# Design review: a minibinder against Paenibacillus MobB

The target was molybdopterin-guanine dinucleotide biosynthesis protein B (MobB) domain-containing protein from Paenibacillus.

Target sequence: MNKPVVCQIVGYKNSGKTALVCALIPFLQQEGKRVAVIKHDGHDYDMDHPGTDTWKHRQAGAMAVAITSAARTSVIEERGSSLQELIAGFSGYDYVLVEGFKQEAYPKIVLIRRQEDLELLQQTRNIAAIAAWGQMIPKAGAAAPQQRSRIFEINDIAGMANFLYNHRSNFQNFNI

Starting binder sequence: SMPIIYQTDKRIFRFTITAGFITKKIIKESKKDIKEFYDKYPDDPDMKDFYELVMEILDALENH

Folding the sequences together gives this model.
């Protein structure tokens, strides 16, 4: 069974996580490669209040809804799952991009947009690379000397895609 | 095929393009399908986040 390259994309709100994930997909899909995307709820808090329509939907259904057309399937399941369980379902894929799950220990690219993001370099495990907005590159290098040679400017999508391919064995070792 | 998963603590949303080759026609049809699905739950913030994720990915595929 071929193991996928599993890479987390981690950063604070508005650091560019989803934009990076989306930009990587077309580069990684080249040559018939299969890519799966997992996003954890970056919407963990806010304006949801008990009694909203959202709360009513959650109370009504521990169920699955599936809608299928000729070339697409949509499913909602009213259950949680671990990241490990989700990834195990993608053993036939070449890449699994995971947005979020900040406390998990899969290899990750950490996004640094502003000063307060630097604390992530101390708070997350298994940092394979850093994607930094230009003015933050020197500060990210100073804060994470071990990753200094693996800091990408946030728009260097091809560089990051090549890095994932060239170092793919480092992203396939999750026997832990 | 290309699965897109959005997960919260209690919910899993999955949109899978099952076509083996993702053409511009498949992308256009996929945008229509996910919008129709979203329109059934317009006040669900989890569905909104899922819809936005799927649309952003489809836009990236379309423009590459």
């Amino acid at each position: 069974m071929n193991k996928p390259v599993v890479c987390q994309i981690v950063g604070y709100k508005n650091s560019g996580k989803t934009a990076l994930v989306c930009a990587l997909i077309p580069f990684l899909q080249q040559e018939g490669k299969r890519v799966a995307v997992i996003k954890h709820d970056g919407h963990d808090y806010d304006m949801d209040h008990p009694g909203t329509d959202t709360w009513k939907h959650r109370q009504a259904g521990a169920m699955a809804v599936a809608i299928t057309s000729a070339a697409r399937t949509s499913v909602i399941e009213e259950r949680g799952s671990s990241l490990q369980e989700l990834i195990a379902g993608f053993s036939g894929y070449d890449y699994v991009l995971v947005e979020g799950f900040k406390q998990e220990a899969y290899p990750k690219i950490v996004l640094i947009r502003r000063q307060e993001d630097l604390e992530l370099l101390q708070q997350t495990r298994n940092i394979a690379a850093i994607a930094a907005w230009g003015q933050m590159i020197p500060k990210a290098g100073a804060a994470a000397p071990q990753q200094r040679s693996r800091i990408f400017e946030i728009n260097d999508i091809a560089g990051m895609a090549n890095f994932l391919y060239n170092h793919r064995s480092n992203f396939q070792n999750f026997n832990i | 095929s290309m699965p897109i998963i959005y997960q919260t603590d209690k919910r899993i949303f999955r949109f899978t393009i099952t076509a083996g080759f993702i053409t511009k026609k498949i992308i256009k049809e996929s945008k229509k399908d996910i919008k129709e699905f979203y329109d059934k739950y317009p006040d669900d913030p989890d569905m909104k986040d899922f819809y936005e994720l799927v649309m952003e990915i489809l836009d990236a595929l379309e423009n590459h």

None of these binders was made or tested, so all structures and effects on binding are predictions.

## 1. Q7Y/F37D/I57M

With Q7Y/F37D/I57M applied to the starting binder, computed binding went down sharply. Binder Q7, on the first strand, had made backbone hydrogen bonds with target K39 and D41 and also bonded to target S81. F37, on the binder's first helix, had rested against target I67, S74 and I76, and I57, on its second helix, against target I25 and V37.

The variant could not be placed reliably on the target. A charged aspartate facing a largely hydrophobic patch was a plausible cause, but the edits were not separated. The starting binder remained the working design.

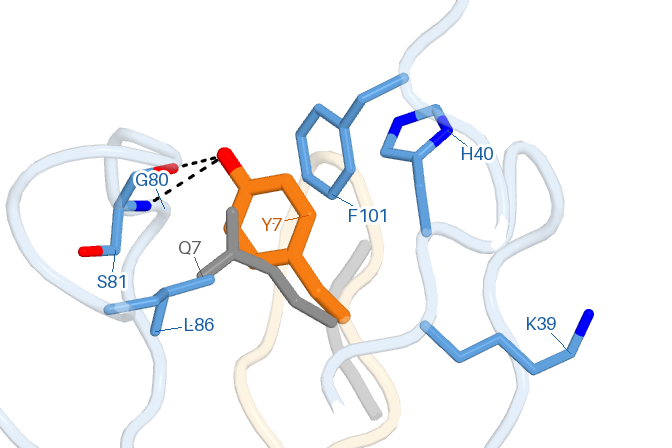
Binder edit Q7Y, with the old side chain in gray, the new one in orange and target residues including K39, H40 and S81 in blue. The close-ups each come from a single predicted structure, whose polar contacts are dashed; a bond that most other predictions lack is treated as absent in the text.

## 2. K10I/D43G/I57V

The calculation strongly disfavored K10I/D43G/I57V. In the binder's loops, K10 had shared a backbone hydrogen bond with target R79, while D43 had made no lasting contact. No dependable complex emerged for the variant. Valine may have been too short to fill binder I57's place against target I25 and V37, or the loop edits may have disturbed the fold. The edits were dropped.

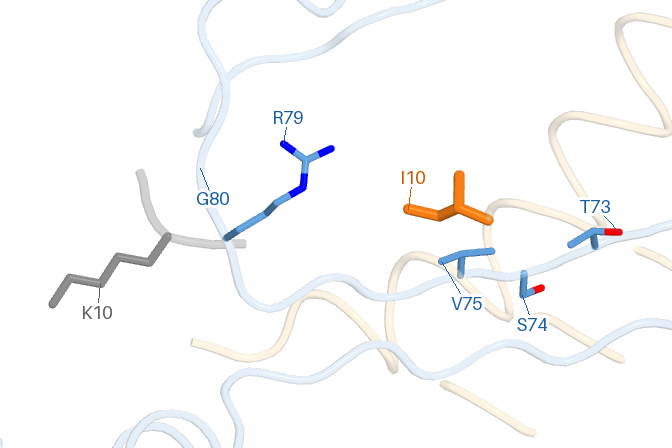
Binder edit K10I, overlaid on the earlier design's pose, with target V75, R79 and G80 among the residues drawn.

## 3. R14D

R14D alone was predicted to weaken binding greatly. R14, on the binder's second strand, had paired with target V75 only through its backbone, yet the variant had no reliable binding position. That contact did not explain so large a loss. Aspartate is a poor strand former and may have undermined the pairing, though the charge reversal could also have mattered. Arginine stayed.

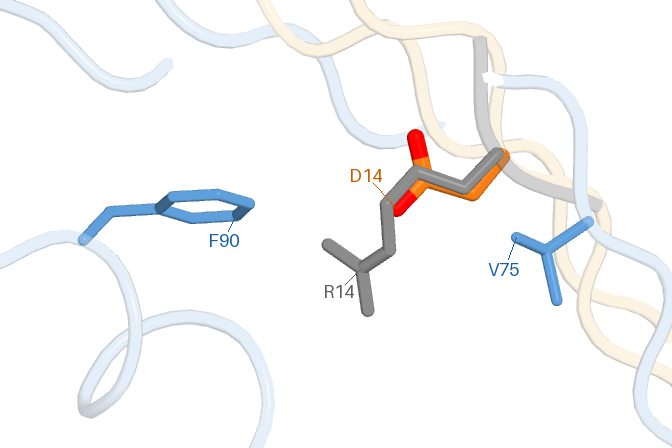
Binder edit R14D with target V75 and F90.

## 4. E56A

With E56A, predicted affinity was higher. The glutamate, on the binder's second helix, had leaned against target C22, which the alanine only grazed. Since contact did not grow, the benefit may have come from removing a charge beside a fairly nonpolar residue, or from alanine's preference for helices. E56A entered the working design.

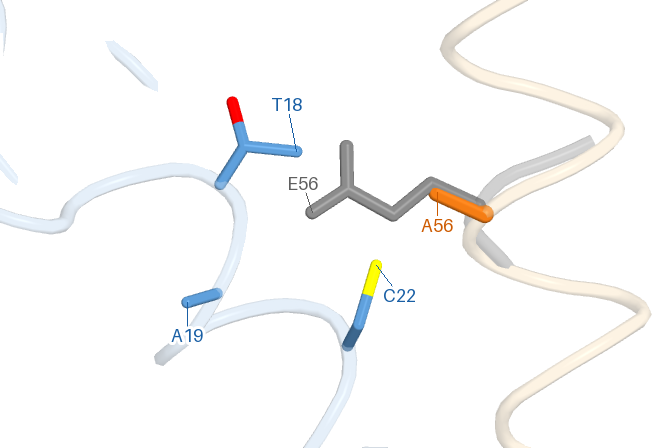
Binder edit E56A with target T18, A19 and C22.

## 5. F15D

F15D sent computed binding far down and was discarded. The phenylalanine, on the binder's second strand, had lain against target R72. Aspartate might seem a natural partner for arginine, but no trustworthy complex was predicted. The ring probably offered a broad surface for the arginine to rest on, and it may also have supported the binder's fold.

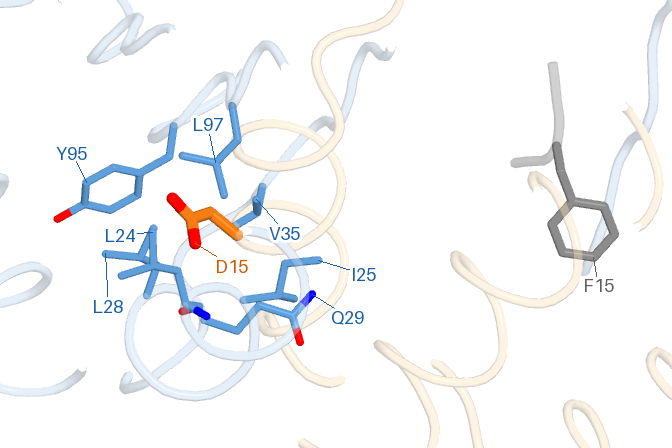
Binder edit F15D, overlaid on the earlier design's pose, with target residues including I25, L28, Q29 and V35.

## 6. R11W

R11W was disfavored by the calculation. R11, on the binder's second strand, had formed a salt bridge with target E78. Tryptophan gave that up and spread across target W55, K56, I76, E77 and E78. Elsewhere, binder T8 and P45 gained contacts with target G42 and H43, while binder K40 and Y41 lost theirs with target I67 and I76.

The wider footprint apparently did not repay the lost charge pair and the shifts around it, so R11 was retained.

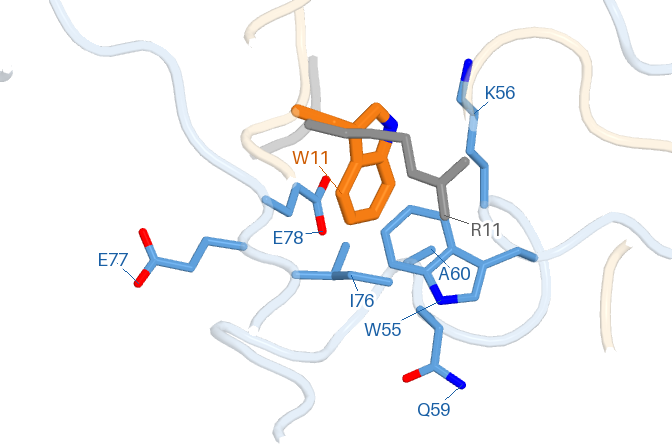
Binder edit R11W with target residues including W55, K56, I76 and E78.

## 7. Q7I/F15N/H64L

For Q7I/F15N/H64L, predicted affinity was much lower. Binder Q7 had hydrogen-bonded to target K39, D41 and S81, binder F15 had covered target R72, and the binder's terminal H64 had touched target P26 and F27. The variant's placement was too uncertain to reveal new contacts. Losing the F15 ring could have been enough, judging by design 5, but the other edits could not be cleared. None was kept.

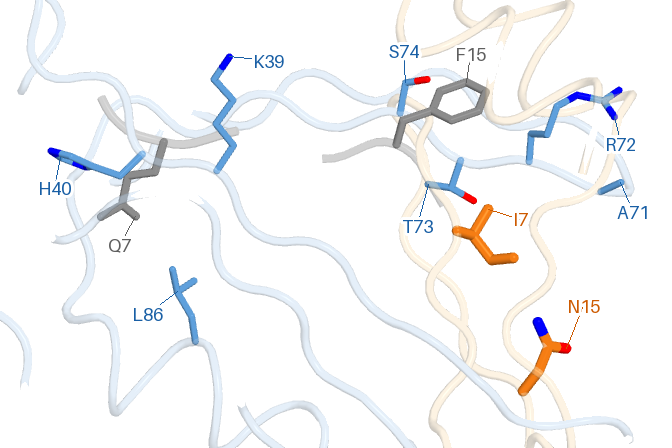
Binder edits Q7I and F15N, overlaid on the earlier design's pose, with target residues including K39, H40, R72 and S74.

## 8. P3V

P3V was predicted to strengthen binding and joined the working design. Proline, on the binder's first strand, had touched target A36, F90 and Y93 and paired with the backbone of target V37. Valine kept all but the A36 contact and added a backbone hydrogen bond with target V35. Binder S1 also paired with target V35, while losing its bond to target Y93.

Proline lacks a backbone amide hydrogen, whereas valine has one and suits strands. The gain therefore probably came from longer pairing between the binder and target strands.

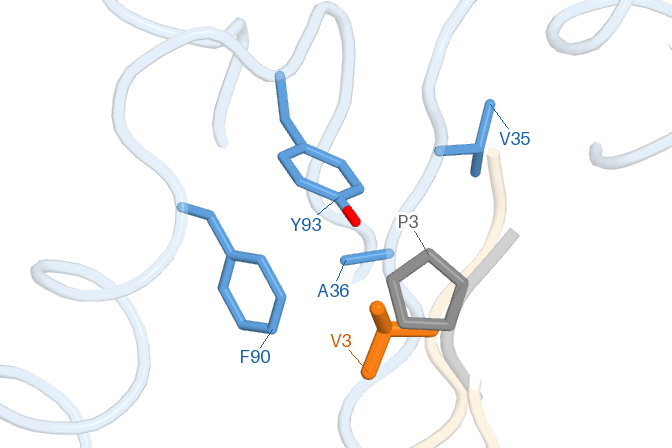
Binder edit P3V with target V35, A36, F90 and Y93.

## 9. I5M/R14I/I57Y

After I5M/R14I/I57Y, computed binding went down steeply. Binder M5 kept the isoleucine's backbone bonds to target V37 and K39 and lay against target I38, L86 and F90. Binder I14 still paired with target V75. Binder Y57 reached target V21 and C22 as well as I25 and V37.

However, binder M2, A60 and H64 lost their respective contacts with Q29, P26 and Q30 on the target helix. The bulky tyrosine may have wedged the binder away from that helix, although no design isolated it. The working design was unchanged.

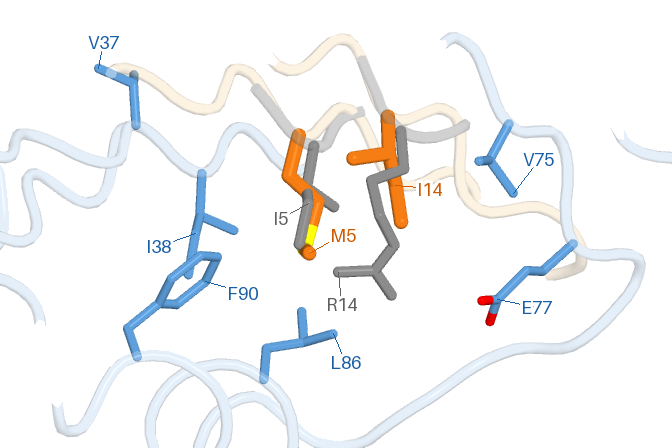
Binder edits I5M and R14I with target residues including I38, V75, L86 and F90.

## 10. E36Q

E36Q left predicted affinity about the same and was not adopted. Neither glutamate nor glutamine at this position on the binder's first helix held a persistent contact with the target, which probably explained why removing the charge mattered little.

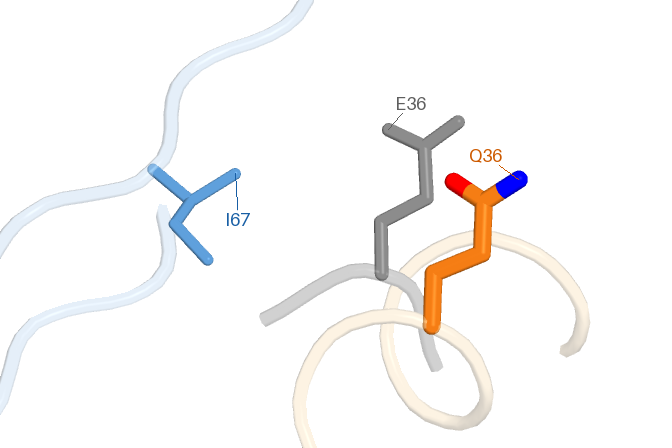
Binder edit E36Q with target I67.

## 11. E36R

E36R made no appreciable difference to computed binding, and E36 stayed. Arginine likewise found no stable partner. Contacts from binder S1, M2 and H64 to target R34, Q29 and Q30 disappeared without evident cost. That suggested they were peripheral, and that losing the latter two did not by itself explain design 9.

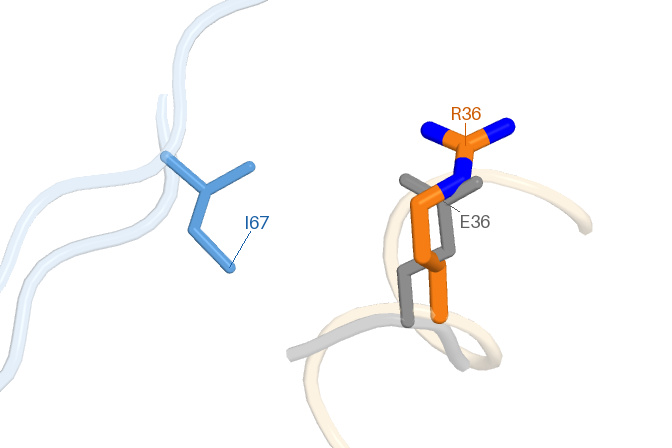
Binder edit E36R with target I67.

## 12. M2L/T18S/G20P

M2L/T18S/G20P was favored by the calculation, and all three edits were carried forward. On the binder's first strand, M2 had touched target Q29, whereas L2 settled against target V35. In the loop after the binder's second strand, S18 kept threonine's backbone pairing with target A71 but lost a further hydrogen bond to it. Binder G20 had brushed target G32, while P20 had no consistent contact.

Leucine may have found a better hydrophobic match, and proline may have stiffened the loop, but the credit belonged to the set.

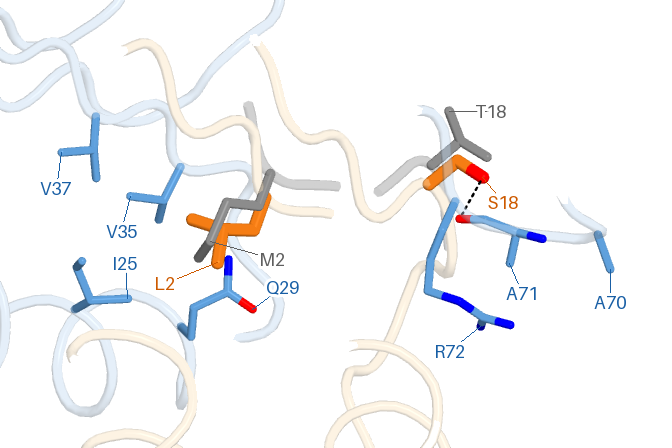
Binder edits M2L and T18S with target residues including Q29, V35 and A71.

## 13. S18L

With S18L, predicted affinity was essentially unchanged. Leucine preserved the binder loop's backbone bond with target A71 and added side-chain contact with it. The extra contact brought no evident benefit, suggesting that this position worked mainly through its backbone. The working design kept serine.

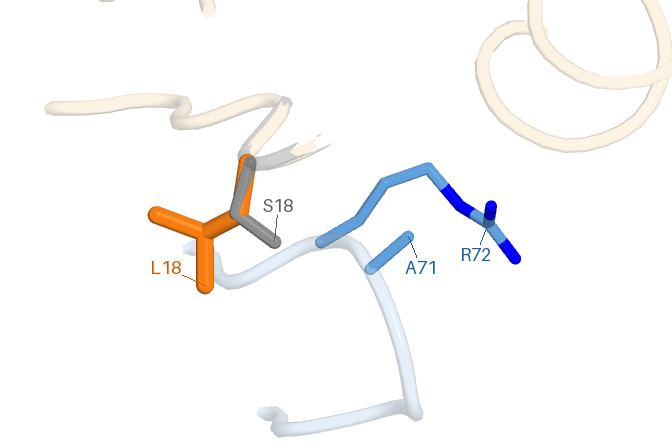
Binder edit S18L with target A71 and R72.

## 14. I5V/T16W/S30G

I5V/T16W/S30G was predicted to weaken binding severely and was set aside. Binder V5 kept its strand pairing but no longer reached target L86. Binder T16 had paired with the backbone of target T73; W16 paired with target R72 instead and lay against R72 and S74. Binder S30 had skimmed target R72, and G30 skimmed target A71. Binder R11 and I12 also lost contacts with target R79.

Tryptophan may have distorted the binder's second strand, and glycine may have loosened its first helix, but their shares could not be separated from that of I5V.

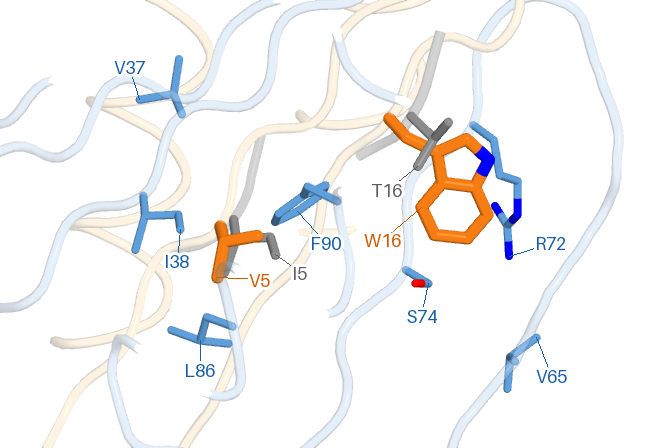
Binder edits I5V and T16W with target residues including I38, R72, S74 and L86.

## 15. I5A

I5A lowered predicted affinity. Alanine preserved the backbone bonds with target V37 and K39 and still touched target I38, but fell short of target L86 and F90. A new salt bridge between binder R14 and target E77 did not make up the difference. The position seemed to need a side chain large enough to cover this hydrophobic patch, and isoleucine stayed.

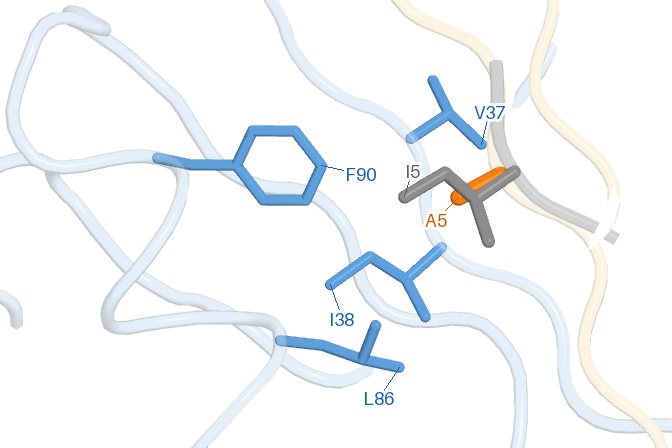
Binder edit I5A with target V37, I38, L86 and F90.

## 16. R11N/I26G/L61S

With R11N/I26G/L61S, computed binding went down. Binder N11 touched target I76 but lost arginine's salt bridge with target E78 and backbone bond with target R79. Binder G26 lost isoleucine's faint contact with target R72. On the binder's second helix, L61 had sat against target I25 and P26, which serine scarcely reached, and nearby binder I57 traded target V37 for C22.

The missing salt bridge echoed design 6, though thinner hydrophobic contact along the helix could also have contributed. These edits were not kept.

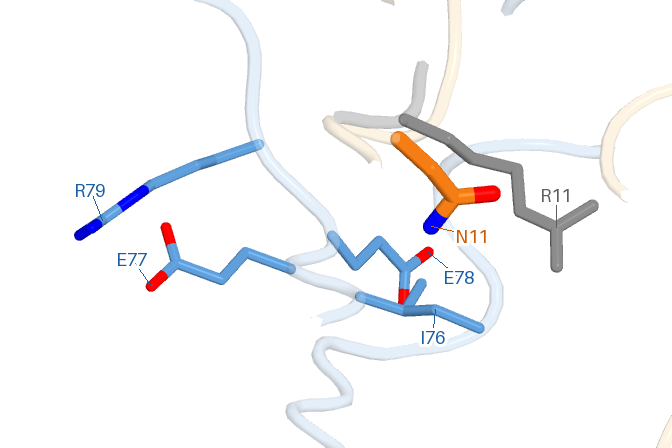
Binder edit R11N with target I76, E77, E78 and R79.

## The final design and what the target wants

The best binder was design 12, which carried M2L/P3V/T18S/G20P/E56A. Its predicted affinity was far higher than that of the start, and its interface was modelled with confidence.

Final binder sequence: SLVIIYQTDKRIFRFTISAPFITKKIIKESKKDIKEFYDKYPDDPDMKDFYELVMAILDALENH

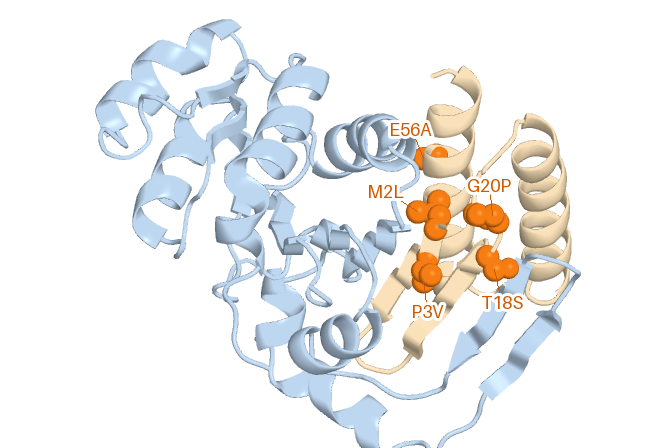
The whole final complex, with the target in pale blue, the binder in pale orange and the side chains that differ from the start as orange spheres.

The predictions favored a binder whose first strand paired with the target backbone from V35 to D41, and whose second strand and adjoining loops followed target A71 to R79. Binder position 3 did better with valine, which can donate a backbone hydrogen bond, than with proline. Single edits also supported isoleucine at binder position 5 against target I38, L86 and F90, arginine at 11 opposite target E78, phenylalanine at 15 against target R72, and small, uncharged alanine at 56 beside target C22.

Hydrophobic side chains elsewhere appeared useful, though that evidence came only from combined edits: binder L2 against target V35, binder F37 against target I67 and I76, and binder I57 and L61 around target I25. Every design that replaced binder Q7 or I57 was strongly disfavored, always alongside other edits.

The predictions argued against aspartate at binder positions 14 and 15, trimming position 5, and trading the salt bridge at position 11 for bulk. Binder positions 18 and 36 tolerated the replacements tried. Overall, the calculation favored intact strand pairing with well-matched side chains, and added contact alone did not ensure higher predicted affinity.